# Tuning a minibinder against 7,8-dihydroneopterin aldolase

The target is 7,8-dihydroneopterin aldolase from Flavobacteriales.

Target sequence: MGIVKVTDLLVYGYHGCLKEEAVIGSEYLINIKAWTNIEKAAASDSLADAVDYVLLSDIAKNEMKKRANLLENVVERIITESFKACANIKKLKVCLAKLNPPTNSDAKSVSVSLTRKSK

Starting binder sequence: NNEKEMEKLIAFYFRMEKKGLVKKSFKRLFHRYYKQYKKYLKMAKKGDEEARKILKVLRIKLRKIIKNVKRELAKRNQ

Co-folded model of the target and the binder:
């Protein structure tokens, strides 16, 4: 069992409950960790046995284009679409962080993280 | 007032940018928000109430970017 990662994927998005966020937008960092059988892919040298990190990145970018009020909704979609697209994922963790949120607090980011095992 | 404070902060930002003291990531984000700020400031001065609401949020975002620039500069002087 090993891990395939997408680290600090920077995506601009328009999520949030504040109506002005839908106009202005924010920067987001996405971190994806996929647990998979690395040994099988290493032996076969076949993408069919691997978790394709380009595919995971593209799924995340695509779901980020679909505005949501809650970051939970976006993370759920990224997880769902990733499992649909890649059967080799055994466990998937996705963290979505909104950078410099539009509050008067000094928080550098607010984030939602969800981990799910395959069925 | 908030407008005068924002003008001073923006002037500070451009002085630091001209000196080459602003990280690429802060520069990219500042210019994205500043373009929107100029647009909505013009609309708000013409009486657009929705533009005034957007401008309030843009001021928060610009203040946070400029604060981050100040923090980064302070770290470099240590």
């Amino acid at each position: 069992m090993g891990i395939v990662k997408v680290t600090d994927l920077l995506v601009y998005g328009y999520h949030g409950c504040l109506k002005e966020e839908a106009v202005i937008g924010s920067e987001y960092l996405i971190n994806i960790k996929a647990w998979t059988n690395i040994e099988k892919a290493a032996a076969s040298d076949s993408l069919a046995d691997a978790v394709d990190y380009v595919l995971l990145s593209d799924i995340a970018k695509n779901e980020m284009k679909k505005r949501a009020n809650l970051l939970e909704n976006v993370v759920e979609r990224i997880i769902t679409e990733s499992f649909k697209a890649c059967a080799n994922i055994k466990k998937l963790k996705v963290c979505l962080a909104k950078l410099n949120p539009p509050t008067n607090s000094d928080a550098k980011s607010v984030s939602v993280s969800l981990t799910r095992k395959s069925k | 007032n908030n407008e005068k404070e924002m003008e001073k902060l923006i002037a500070f930002y451009f002085r630091m940018e001209k000196k080459g003291l602003v990280k690429k990531s802060f520069k990219r984000l500042f210019h994205r928000y500043y373009k929107q700020y100029k647009k909505y400031l013009k609309m708000a001065k013409k009486g657009d109430e929705e533009a005034r609401k957007i401008l309030k949020v843009l001021r928060i975002k610009l203040r946070k970017i400029i604060k981050n620039v100040k923090r980064e500069l302070a770290k470099r002087n240590q």

Every structure and every change in binding here is a computed prediction, and none is measured.

## 1. p.Arg52Lys

Q: Does p.Arg52Lys, in the binder's third helix, affect how it binds the target?

A: It doesn't appear to; predicted binding is about the same. Neither side chain keeps in contact with the target, and both are positive. The starting sequence remains the working design.

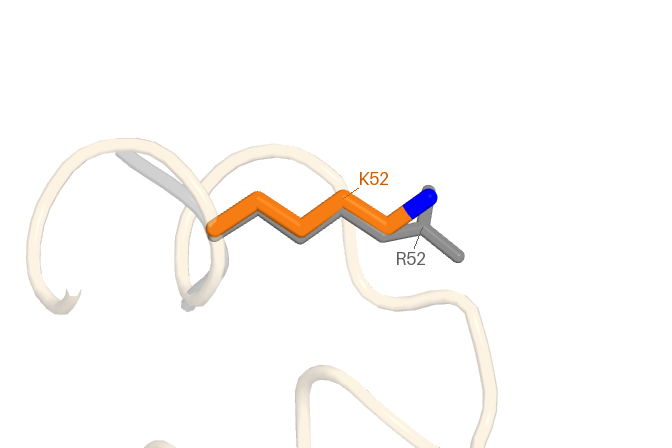
The binder's p.Arg52Lys, with the old side chain gray and the new one orange; target residues, blue in these close-ups, are too distant to appear. These views use one predicted model apiece and draw its polar contacts as dashes; only those that persist from model to model count as bonds in the text.

## 2. p.Arg32Gln

Q: What's the verdict on p.Arg32Gln, in the second helix?

A: Unfavourable, with weaker predicted binding. Arg32 lies against Tyr12 on a target strand, whereas the glutamine variant cannot be placed reliably. A long, positive side chain may suit that aromatic ring better than a shorter, neutral one. Arg32 stays.

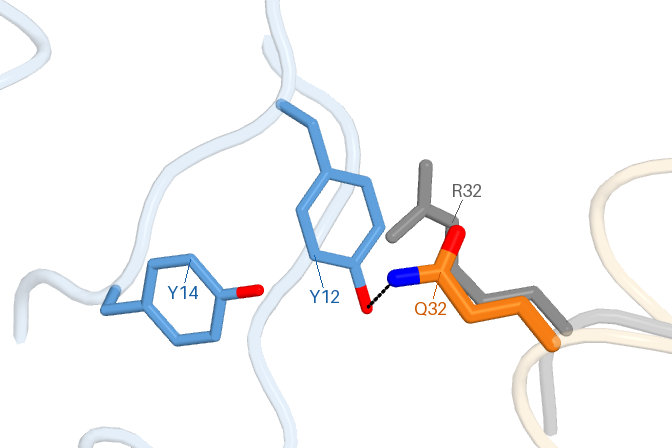
The binder's p.Arg32Gln beside target Tyr12 and Tyr14.

## 3. p.Asn68Gln

Q: True or false: would p.Asn68Gln, in the third helix, cost the binder some binding?

A: False; predicted binding is retained. The longer amide still hydrogen-bonds to target Asn100. Contacts lapse elsewhere, including the salt bridge from binder Arg28 to target Glu27, at no evident cost. The working design keeps Asn68.

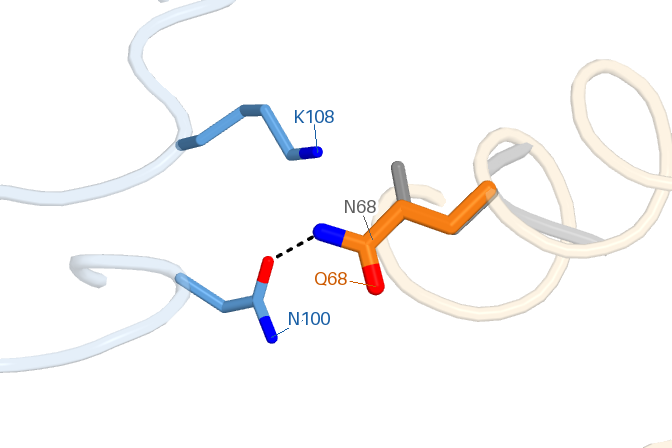
The binder's p.Asn68Gln with target Asn100 and Lys108.

## 4. p.Gln36His

Q: In what direction, if any, would p.Gln36His move binding?

A: Downward, by prediction. From the second helix, Gln36 hydrogen-bonds to the backbone of target Val23 and Ile24 and rests against Ile24. Histidine makes no lasting contact, perhaps because its stiff ring cannot follow a flexible chain to that surface. The substitution is dropped.

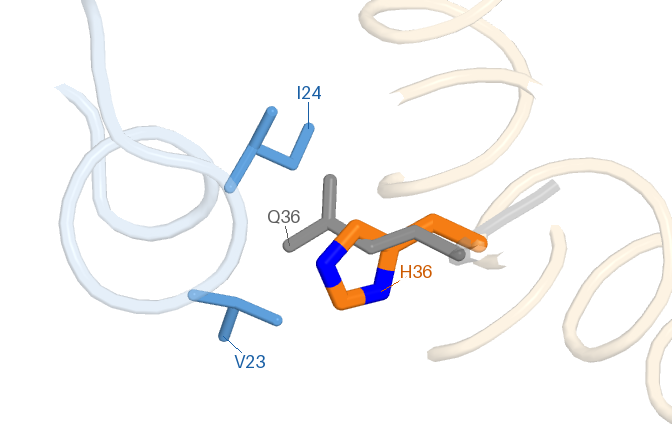
The binder's p.Gln36His near target Val23 and Ile24.

## 5. p.Lys61Gln

Q: Does the binder bind worse after p.Lys61Gln than the working design does?

A: No, it is predicted to bind better. Lys61, in the third helix, touches target Ile24 and hydrogen-bonds to Ser26. Glutamine instead bonds to the backbone of target Asn100 and leans on Pro102. A neutral amide may be easier to shelter here than a charge, even though some neighbouring packing is lost. This variant becomes the working design.

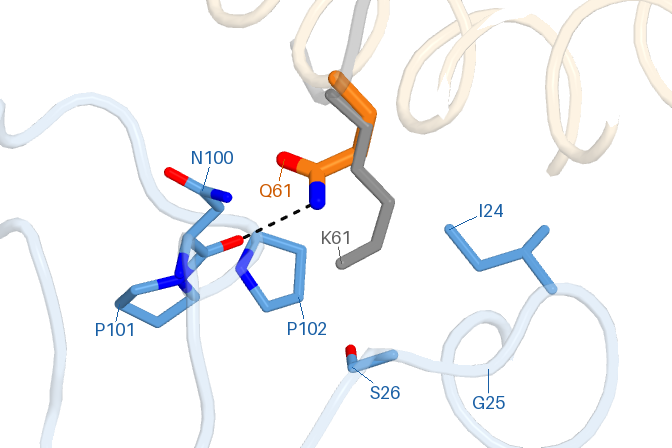
The binder's p.Lys61Gln among target Ile24, Ser26, Asn100 and Pro102.

## 6. p.Ile65Val

Q: Does p.Ile65Val, in the third helix, affect binding?

A: It doesn't appear to in the prediction. Valine is one carbon smaller, and neither residue engages the target consistently in this design. The substitution is not carried forward.

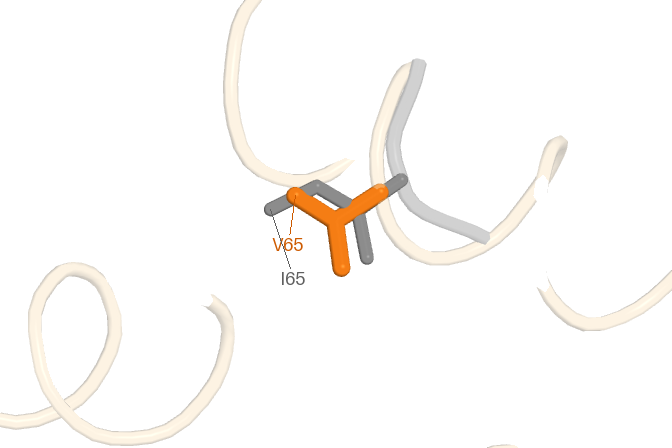
The binder's p.Ile65Val, with no target residue near enough to draw.

## 7. p.Leu58Phe

Q: What's the verdict on p.Leu58Phe, in the third helix?

A: Unfavourable, with much weaker predicted binding. Both side chains meet target Ile24, but with phenylalanine, binder Tyr33 and Gln36 lose hydrogen bonds to the backbone of target Gly25 and Val23, respectively. The bulky ring probably crowds its neighbours out of position. Leu58 stays.

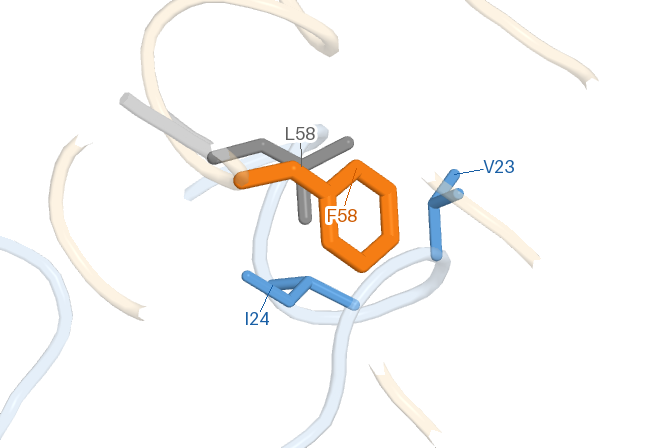
The binder's p.Leu58Phe beside target Val23 and Ile24.

## 8. p.Lys64Thr

Q: True or false: would p.Lys64Thr, in the third helix, cost some binding?

A: True, predicted binding falls. Lys64 reaches into a target loop and hydrogen-bonds to the backbone of Pro101, Thr103 and Ser105. Threonine merely touches target Asn100, and binder Gln61 loses its bond to that residue. The short, branched side chain seems to offer too little in exchange, so the variant is set aside.

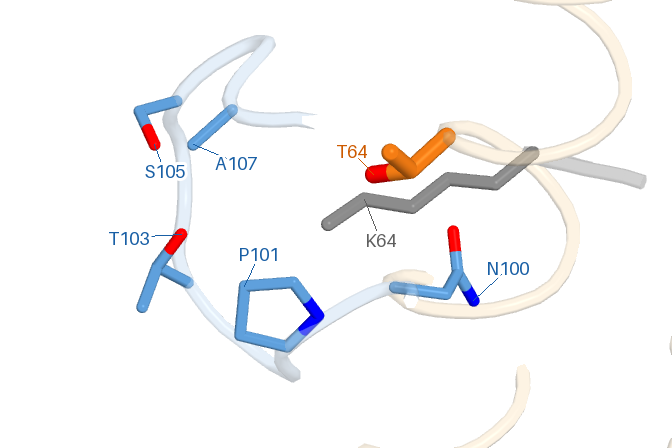
The binder's p.Lys64Thr with target Asn100, Pro101, Thr103 and Ser105.

## 9. p.Gln36Met and p.Lys64Ser

Q: In what direction, if any, would p.Gln36Met and p.Lys64Ser together move binding?

A: Upward, by prediction. Met36 gives up glutamine's hydrogen bonds but lays a flexible, nonpolar chain against target Ile24. Ser64 gives up lysine's loop bonds but both touches and hydrogen-bonds to target Asn100, a bond threonine does not make. Binder Arg32 also gains a hydrogen bond to target Tyr14. Neither substitution can be credited alone, and both enter the working design.

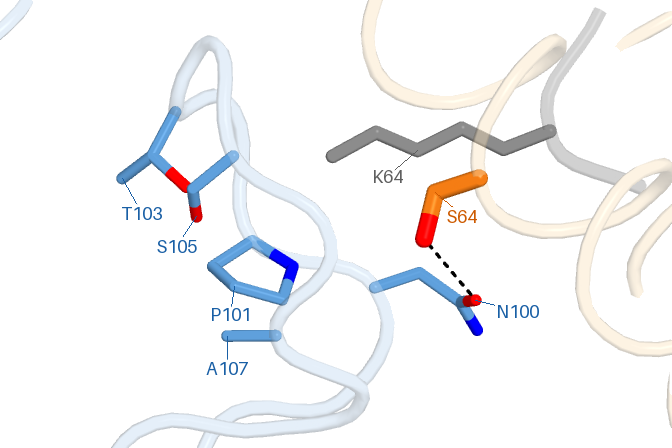
The binder's p.Lys64Ser with target Asn100, Pro101, Thr103 and Ser105.

## 10. p.Gln61Glu

Q: Does the binder bind worse after p.Gln61Glu than the working design does?

A: Yes, far worse in the prediction. Gln61 now hydrogen-bonds to the backbone of target Gly25 and touches Pro102. Glutamate keeps only the proline contact. It has nearly the same shape but cannot donate a hydrogen bond, and its charge is probably costly to bury. Gln61 stays.

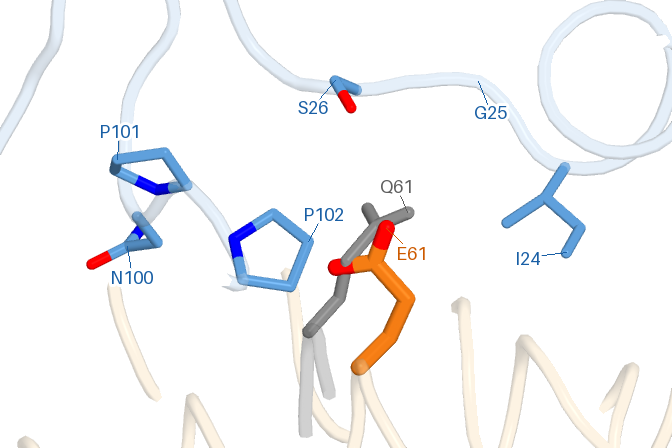
The binder's p.Gln61Glu among target Ile24, Gly25, Asn100 and Pro102.

## 11. p.Lys53Arg

Q: Does p.Lys53Arg, in the third helix, affect binding?

A: It doesn't appear to; predicted binding holds steady. Both long, positive side chains lie along target Glu20. Arginine avoids lysine's close approach to the like-charged target Lys19, with no evident benefit. The working design keeps Lys53.

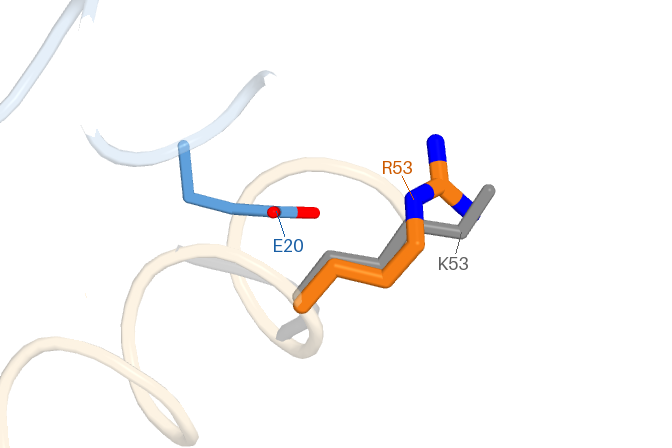
The binder's p.Lys53Arg beside target Glu20.

## 12. p.Arg32Lys

Q: What's the verdict on p.Arg32Lys?

A: Neutral. Predicted binding is essentially unchanged. Lysine still rests against target Tyr12 but lacks arginine's hydrogen bond to Tyr14, suggesting that length and charge matter more than that bond. Arg32 is retained.

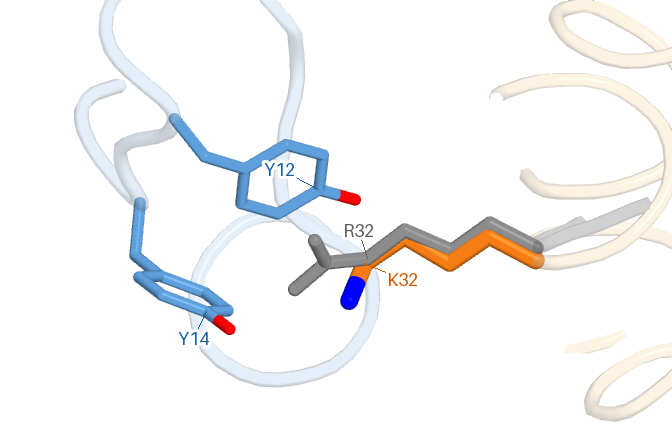
The binder's p.Arg32Lys with target Tyr12 and Tyr14.

## 13. p.Arg32Pro

Q: True or false: would p.Arg32Pro cost some binding?

A: True, and the predicted loss is large. Proline engages neither Tyr12 nor Tyr14 of the target. It also lacks the backbone hydrogen that a helix relies on, so it may distort the binder's second helix. The variant is dropped.

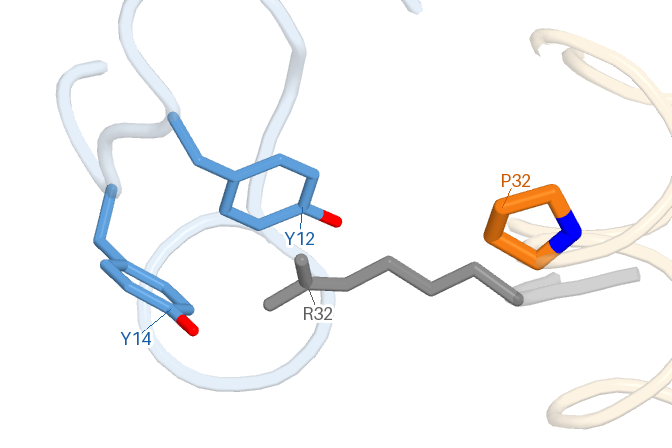
The binder's p.Arg32Pro near target Tyr12 and Tyr14.

## 14. p.Arg32Leu and p.Ser64Lys

Q: In what direction, if any, would p.Arg32Leu and p.Ser64Lys together move binding?

A: Downward, by prediction. Leu32 touches target Tyr12 but has no charge and no bond to Tyr14. Lys64 recovers its backbone bonds in the target loop, at the expense of serine's contact with Asn100. Meanwhile, binder Val57 slips off target Leu18 and Pro102. Either substitution could be responsible, and neither is kept.

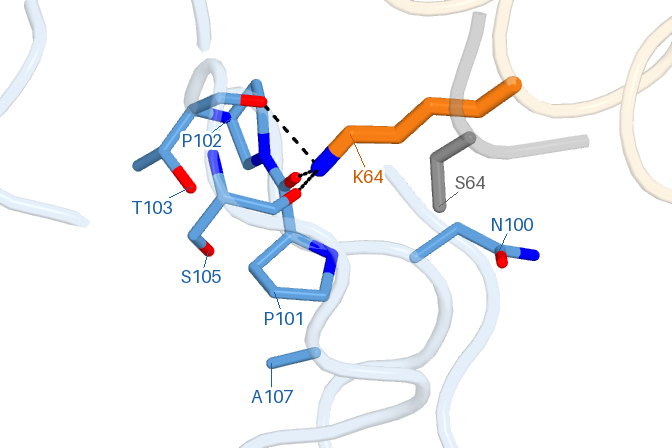
The binder's p.Ser64Lys with target Asn100, Pro101, Thr103 and Ser105.

## 15. p.Ile65Val

Q: With Met36 and Ser64 in place, does the binder bind worse after p.Ile65Val than the working design does?

A: No, it is predicted to bind better. Unlike in variant 6, position 65 now touches target Asn100, whether it holds isoleucine or valine. The smaller residue may fit more comfortably, though the unchanged contacts do not explain the gain. A substitution that is neutral in one setting can help in another, and Val65 joins the working design.

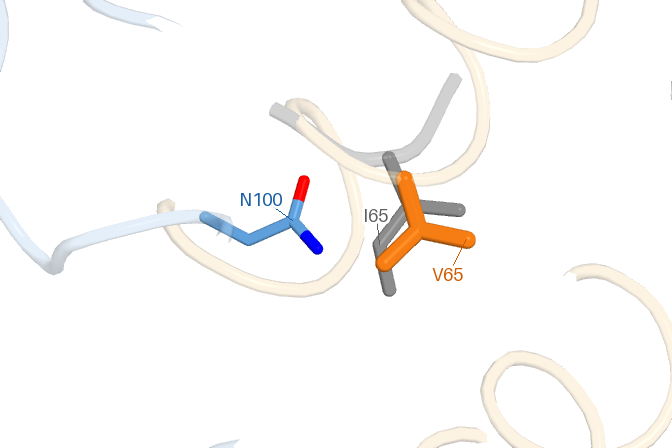
The binder's p.Ile65Val beside target Asn100.

## 16. p.Arg32Lys

Q: With Val65 in place, does p.Arg32Lys affect binding?

A: It doesn't appear to; the prediction is again about level. Lysine keeps the contact with target Tyr12 and forgoes the bond to Tyr14, which again looks dispensable. Arg32 stays.

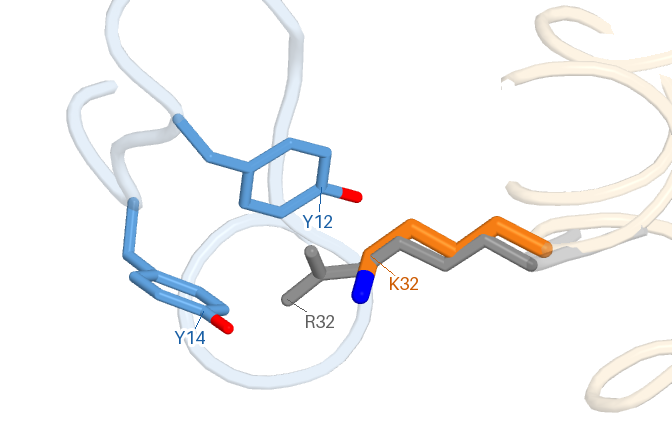
The binder's p.Arg32Lys beside target Tyr12 and Tyr14.

## 17. p.Val57Asn

Q: What's the verdict on p.Val57Asn, in the third helix?

A: Unfavourable, with much weaker predicted binding. Val57 nestles among target Glu20, Ile24 and Pro102, while the asparagine variant has no dependable placement on the target. A polar amide would probably shed water in this largely nonpolar spot without finding new partners. Val57 stays.

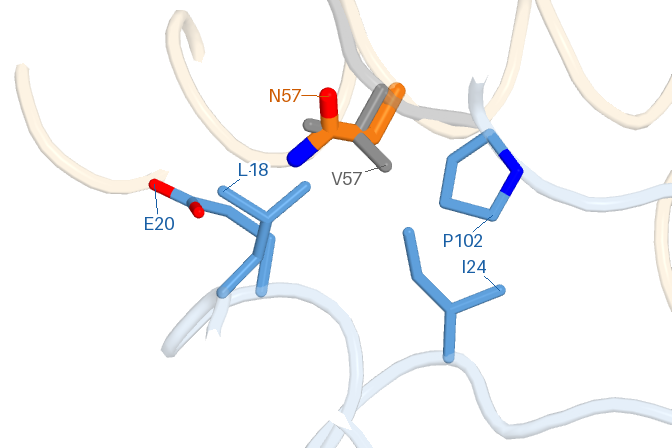
The binder's p.Val57Asn, laid onto the earlier design's pose, with target Leu18, Glu20, Ile24 and Pro102.

## 18. p.Tyr33Arg

Q: True or false: would p.Tyr33Arg, in the second helix, cost some binding?

A: True, predicted binding falls sharply. Tyr33 covers target Ile24 and hydrogen-bonds to the backbone of Gly25. Arginine turns instead to a hydrogen bond with target Tyr12 and a salt bridge with Glu27, while binder Arg32 loses its bond to Tyr14. The new polar contacts apparently cannot replace the ring's fit against Ile24. Tyr33 stays.

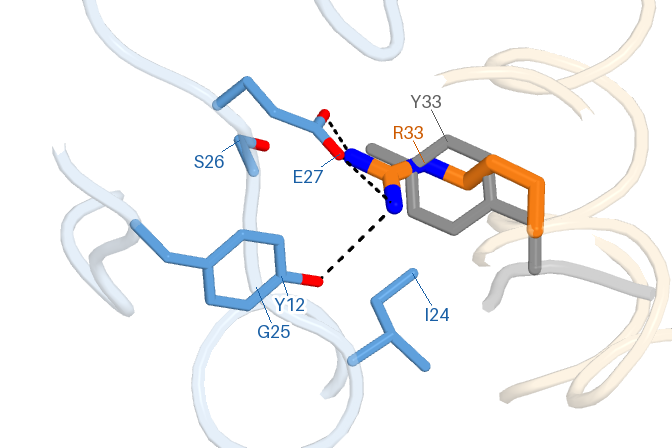
The binder's p.Tyr33Arg with target Tyr12, Ile24, Gly25 and Glu27.

## What this target wants from a binder

The best design is variant 15, which carries p.Gln36Met, p.Lys61Gln, p.Lys64Ser and p.Ile65Val. It has a confidently modelled interface and is predicted to bind far better than the start.

Final binder sequence: NNEKEMEKLIAFYFRMEKKGLVKKSFKRLFHRYYKMYKKYLKMAKKGDEEARKILKVLRIQLRSVIKNVKRELAKRNQ

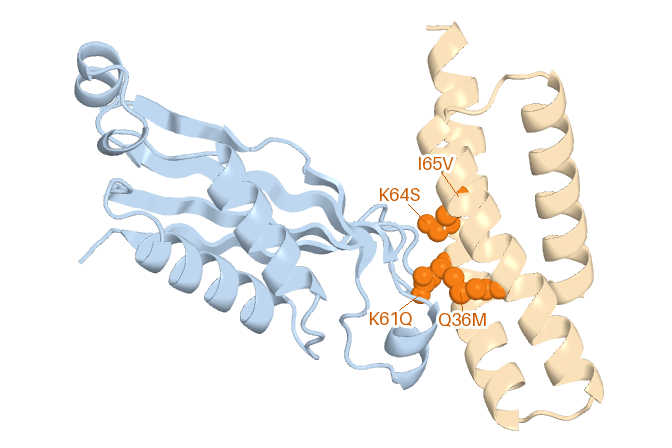
The final complex, with the target pale blue, the binder pale orange and the side chains that differ from the start as orange spheres.

The predictions favor a snug, largely nonpolar surround for target Ile24, supplied by binder Tyr33, Met36, Ile54, Val57 and Leu58. Beside it, they favor a neutral amide at binder position 61, which bonds to the target's Gly25 backbone and touches Pro102.

At target Asn100, they favor small binder residues: Ser64, supported only in combination with Met36, and Val65 in that same setting. Either asparagine or glutamine serves at position 68. Against target Tyr12, binder position 32 does best with a long, positive side chain, and either arginine or lysine also suits position 53 beside target Glu20.

The predictions most strongly disfavor proline at binder position 32, arginine in place of the ring at 33, a polar amide at 57, aromatic bulk at 58 and negative charge at 61. Glutamine at 32, histidine at 36 and threonine at 64 are also best avoided.